Side-chain replacements in a minibinder against PTS sugar transporter subunit IIA

The target is PTS sugar transporter subunit IIA from Eubacteriaceae.

Target sequence: MDEKIEEVFHDVLLLSDIKTKEEVIKKMSDYLLDKGYITDEYYLATIERETIFPTGLPTKPIGTAIPHSEAENVVKPAVILAVLNNTVKFSDMSNRENEIDVGIVFLMALKGENNQINYLRNIADFCKEEENVLKIYNSKCKKEAMVIFSEEILMQST

Starting binder sequence: MKEKLLKLLASIIKKAENKGLKEYLERAYDKVNNNDLSRSNMMILAAEVIVALKFVDLDLKKEFREKYEKIV

All structures and effects on binding described here come from computation, and none has been measured.

1. How does the replacement K31Y, in binder helix 2, compare with the starting design? Result: The variant scores above it and becomes the incumbent, the design on which the next variant is built. Binder K31 forms a salt bridge with target E70 but also lies near the positive charge of target R49. Tyrosine gives up the bridge, removes that repulsion and still rests against target F53. A neutral aromatic ring probably suits this spot better than a charge does. Elsewhere, binder L45 takes up contact with target F53 as binder R27 loses it, and binder E23 pairs with target R96.

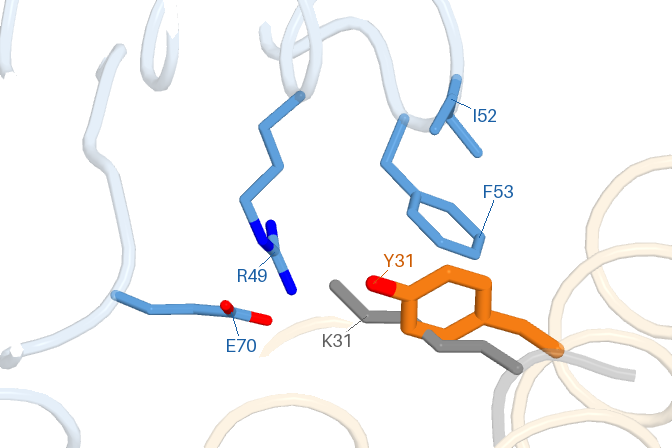
K31Y beside target R49, I52, F53 and E70, with the old side chain gray, the new one orange and target residues blue. Each close-up shows one of several predicted models, with close polar atoms joined by dashes; the text goes by what most predictions agree on, which may be fewer bonds.

2. What happens when L21A, R27E and A28D enter helix 2 together? Result: This variant scores far below the incumbent. Binder A21 keeps the backbone hydrogen bond to target S94. E27 turns a like-charge encounter with target R96 into a salt bridge, but loses arginine's hydrogen bond to the backbone of target I52. Binder D28 puts a charge at the edge of target F53. Either of these last changes could be costly, though their effects cannot be separated here.

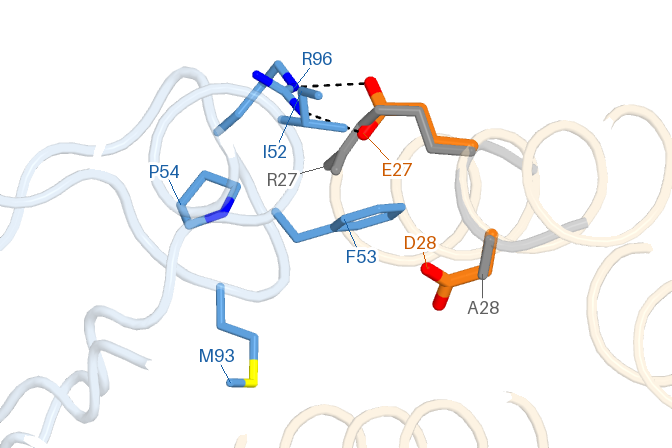
R27E and A28D with target I52, F53, P54, M93 and R96.

3. How do Y24F in helix 2 and S40A and V51A in helix 3 fare as a set? Result: They score far below the incumbent, and the binder cannot be placed reliably on the target. In the incumbent, Y24 lies against target F53, M93 and S94, S40 hydrogen-bonds to target E113, and V51 nestles among target L57, M93, L120 and A124. Shrinking the valine may leave that hydrophobic pocket underfilled, but without a trustworthy structure this remains a guess.

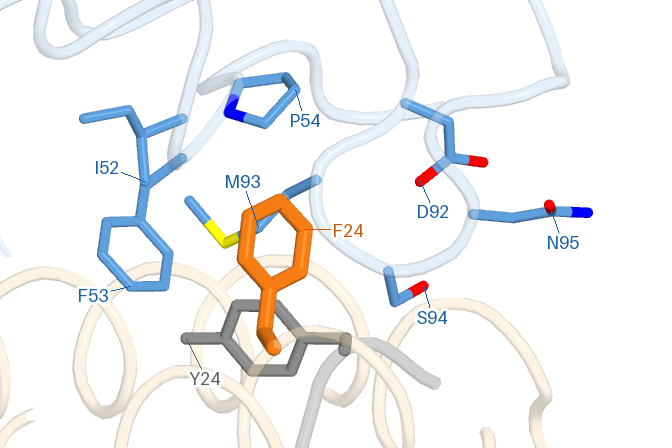
Y24F, with the variant laid onto the earlier design's pose, near target F53, M93 and S94.

4. What does E48D, which shortens an acidic side chain in helix 3, do? Result: It scores above the incumbent and is carried forward with K31Y. Aspartate keeps the salt bridge to target R49 and the hydrogen bond to target H68, while no longer packing against the histidine. Binder Y31 gains a hydrogen bond to target E70, and binder N41 bonds to target E72 and the backbone of A71, although the links to target E113 from S40 and to target R96 from E23 lapse. The shorter acid may let neighbouring polar groups settle closer to their partners.

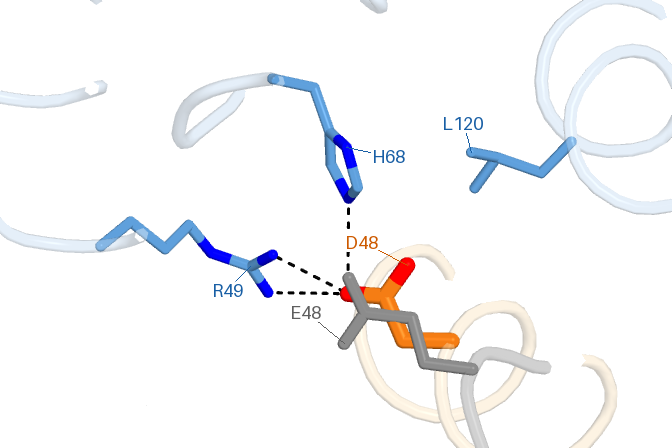
E48D with target R49, H68 and L120.

5. Where does V49A, in helix 3, leave the design? Result: The variant scores about level with the incumbent and is not kept. Neither valine nor alanine has a lasting contact with the target, which may explain the indifference. Binder L45 slips away from target F53 at no evident cost.

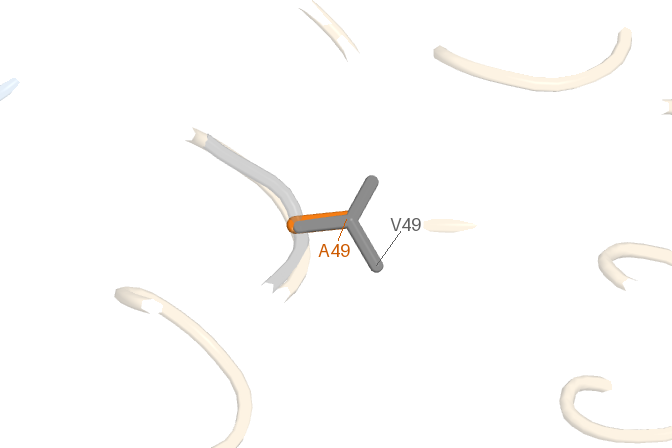
V49A, with no target residue close enough to be drawn.

6. What is the effect of R27F in helix 2? Result: The design scores far below the incumbent. Phenylalanine lies against target I52 and F53 and removes the like charge beside target R96. However, it gives up arginine's packing on R96 and cannot donate a hydrogen bond to the I52 backbone. Binder Y31 also loses its bond to target E70. Added hydrophobic contact apparently does not make up for arginine's polar attachment.

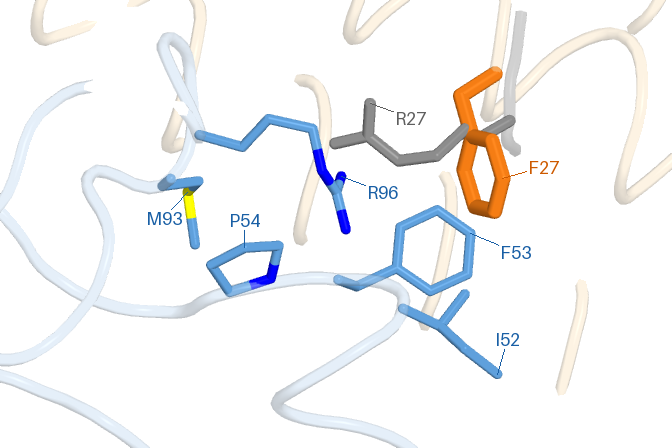
R27F with target I52, F53, P54, M93 and R96.

7. How does E23H, also in helix 2, compare? Result: There is no real change, and E23 stays. In this incumbent the glutamate has no steady partner on the target, and histidine finds none either.

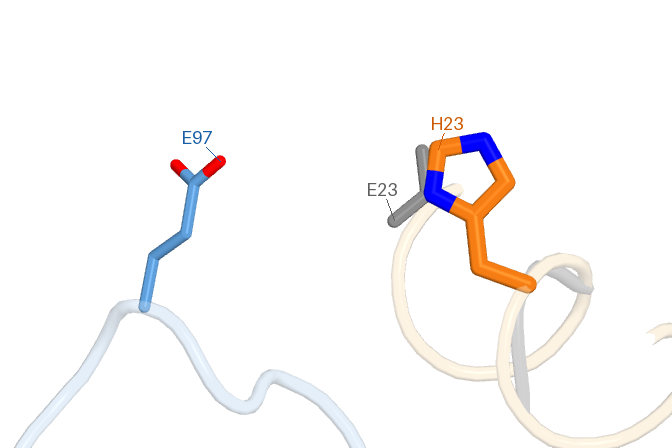
E23H with target E97.

8. What follows from combining Y24L in helix 2, K54F in helix 3 and R65D in helix 4? Result: The combination scores above the incumbent, and all three replacements are carried forward. Binder L24 still touches target F53 but no longer M93. Binder F54 gives up lysine's salt bridge to target D125, lies along target A124, D125 and K128, and hydrogen-bonds to K128 through its backbone. At binder position 65, a positive charge near target R121 becomes a negative one that forms a salt bridge with it. That reversal is a plausible contributor, but no single replacement can be credited.

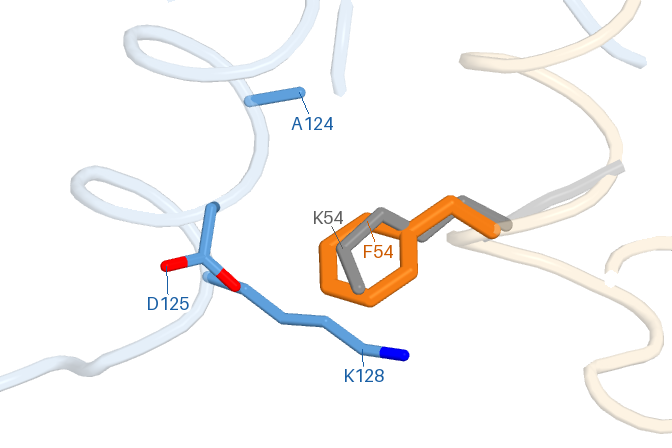
K54F with target A124, D125 and K128.

9. How does the design respond to A28N in helix 2? Result: It scores far below the incumbent. Alanine only grazes target F53, whereas asparagine presses against it. Binder L24 and R27 both lose their contact with that ring, and R27 also stops packing against target I52. The larger, polar side chain seems to displace neighbours better suited to this hydrophobic patch.

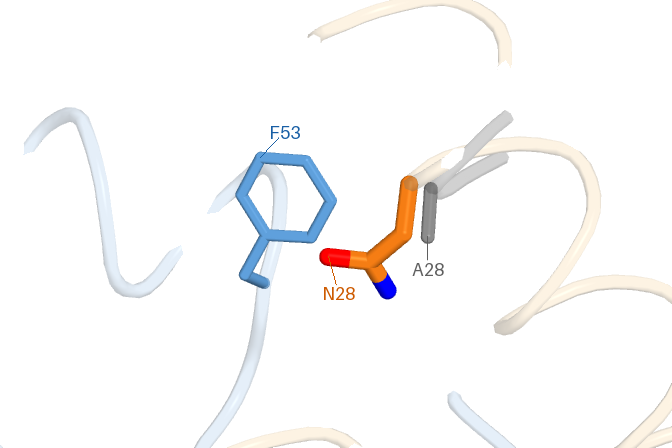
A28N with target F53.

10. What comes of L21T in helix 2? Result: Threonine scores below the incumbent's leucine. The backbone hydrogen bond from binder position 21 to target S94 fades to a glancing contact, and binder A52 engages S94 instead. Binder L24 also leaves target F53. Since alanine keeps the bond in variant 2, leucine itself is not required for it. Threonine, which branches close to the backbone, may disturb the local geometry.

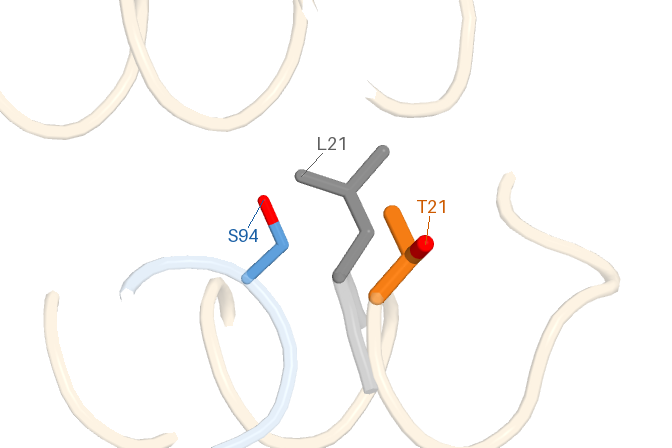
L21T with target S94.

11. How does A52F, in helix 3, fare? Result: The variant scores far below the incumbent. Alanine sits against target M93, and phenylalanine reaches both M93 and S94. Meanwhile, binder L21 loses its backbone bond to target S94, binder E23 its salt bridge to target R96, and binder I50 its contact with target R121. The ring probably acts as a wedge where there is room only for something small.

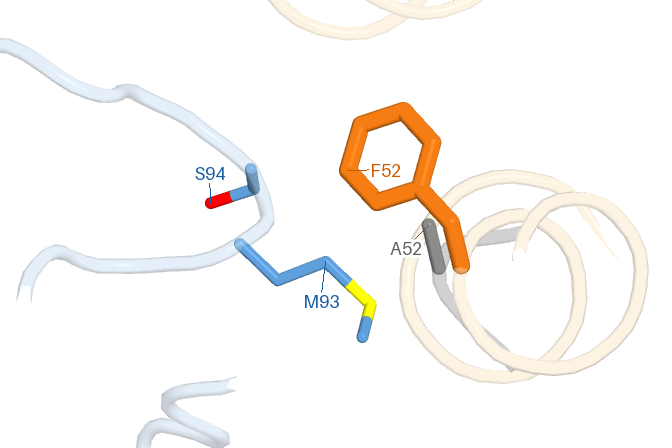
A52F with target M93 and S94.

12. What does S40I do in helix 3? Result: It scores roughly even with the incumbent, so serine remains. Serine's hydrogen bond to the backbone of target K111 is exchanged for packing against target A71, G112 and E113. Binder I44 loses its own contact with A71 and G112, so the new isoleucine appears largely to take over a surface that was already covered.

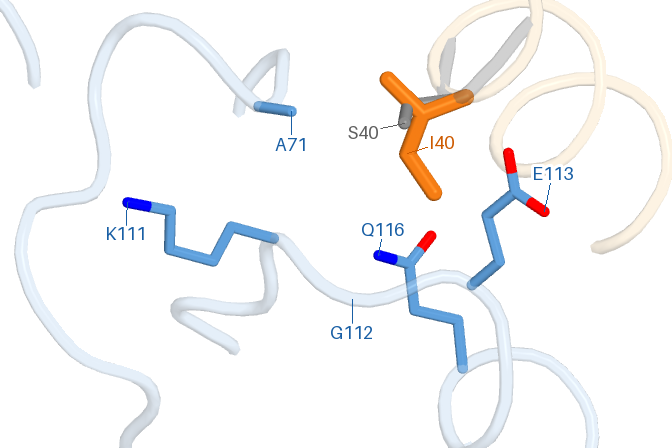
S40I with target A71, K111, G112, E113 and Q116.

13. What happens with M43I and V51F in helix 3 plus L58E in helix 4? Result: Together they score below the incumbent. Binder I43 keeps target I117 and trades target N114 for G112. Binder F51 adds target I66 and I123 to valine's pocket contacts, and binder E58 forms a salt bridge with target K128. Yet packing is lost between binder R27 and target I52, binder I50 and target R121, and binder F55 and target P58. A bulky ring in the pocket may shift the binder, though the variant does not isolate that effect.

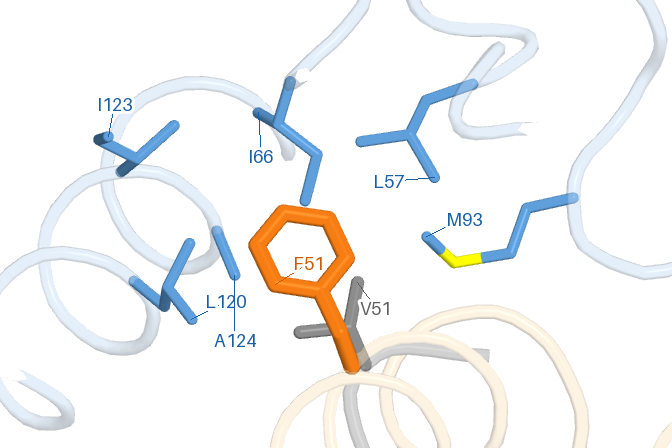
V51F with target L57, I66, M93, L120, I123 and A124.

14. How does L58T, in helix 4, compare on its own? Result: The two designs score about the same, and L58 is retained. Leucine and threonine each only brush target K128, suggesting that this position contributes little. A new backbone hydrogen bond from binder A52 to target S94 brings no clear benefit.

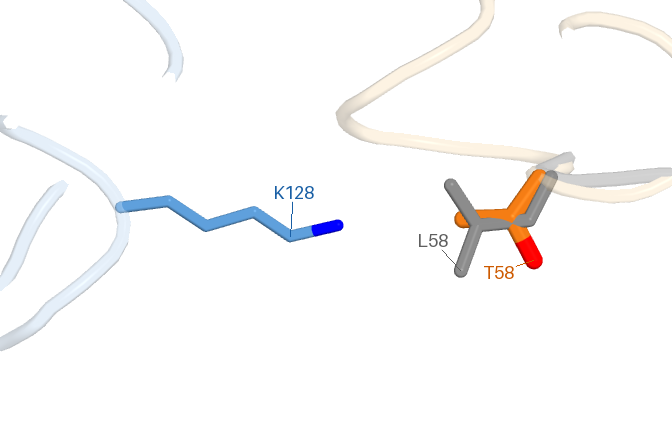
L58T with target K128.

15. What is the outcome of G20L, R27E and A28L in helix 2? Result: This set scores far below the incumbent. Binder L20 meets target N95, binder L28 meets target F53, and binder E27 pairs with target R96. Against that, arginine's hydrogen bond to target I52 disappears, as do the links from binder L21, E23 and L24 to target S94, R96 and F53, respectively. The blame cannot be divided, but the outcome agrees with variants 6 and 9, where replacing R27 or enlarging A28 is damaging alone.

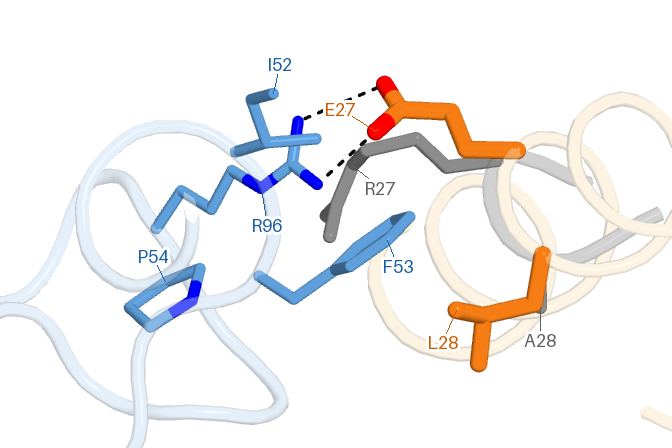
R27E and A28L with target I52, F53, P54 and R96.

16. What does D65P do in helix 4? Result: With proline, the design scores far below the incumbent. The salt bridge to target R121 is gone, and nothing steady takes its place. Binder M43 also loses target N114, and binder V51 loses target L57. Proline lacks both the charge and the backbone hydrogen-bond donor that a helix normally uses, so the lost bridge and a distorted helix could each contribute.

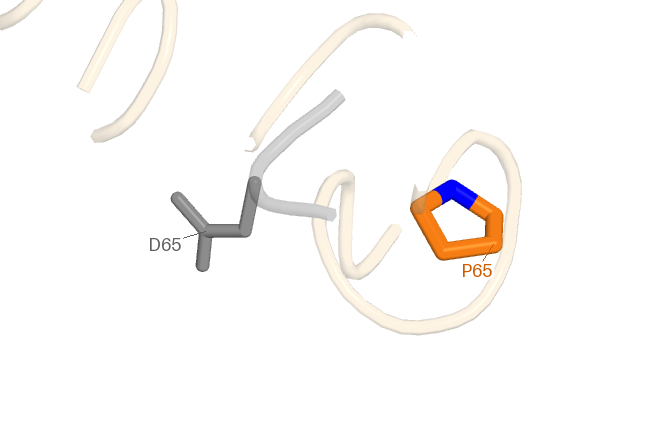
D65P, with the old binder laid onto the new pose and no target residue close enough to be drawn.

The best design overall is variant 8, which carries Y24L, K31Y, E48D, K54F and R65D. It scores far above the starting design, and its interface is predicted with confidence.

Final binder sequence: MKEKLLKLLASIIKKAENKGLKELLERAYDYVNNNDLSRSNMMILAADVIVALFFVDLDLKKEFDEKYEKIV

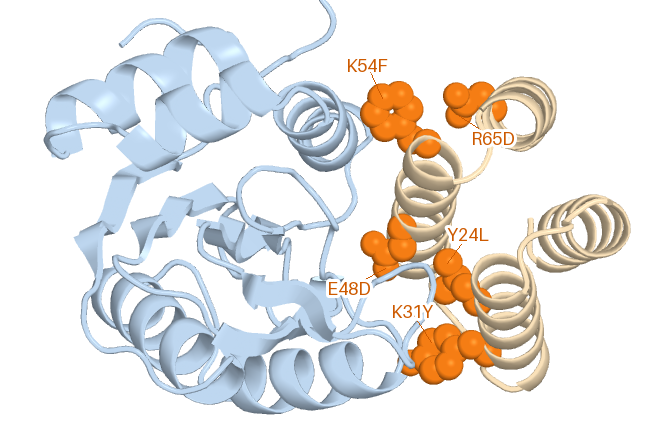
The whole final complex, with the target pale blue, the binder pale orange and the side chains that differ from the start as orange spheres.

Against this target, the predictions favor a hydrophobic face on binder helix 3. Binder M43, I44 and A47 cover target I117, binder V51 fills the pocket formed by target L57, M93, L120 and A124, and binder F54 and F55 lie against target A124 and K128. Beside this face, a short acid at binder position 48 suits target R49 and H68, while binder N41 supplies hydrogen bonds to target A71 and E72.

On helix 2, they favor tyrosine over lysine at position 31, which joins binder L24 around target F53, along with arginine at 27 to bond to the backbone of target I52 and leucine at 21 with its backbone bonded to target S94. On helix 4, the favored design sets an acid at position 65 opposite target R121. Binder positions 23, 40, 49 and 58 tolerate the single replacements tried.

The predictions argue against enlarging binder A28 or A52, replacing R27, or putting threonine at 21 or proline at 65. Resizing V51 also looks unfavorable, though it is tested only in combinations. Above all, they disfavor winning a new contact at the expense of the hydrogen bonds to the target's backbone at I52 and S94.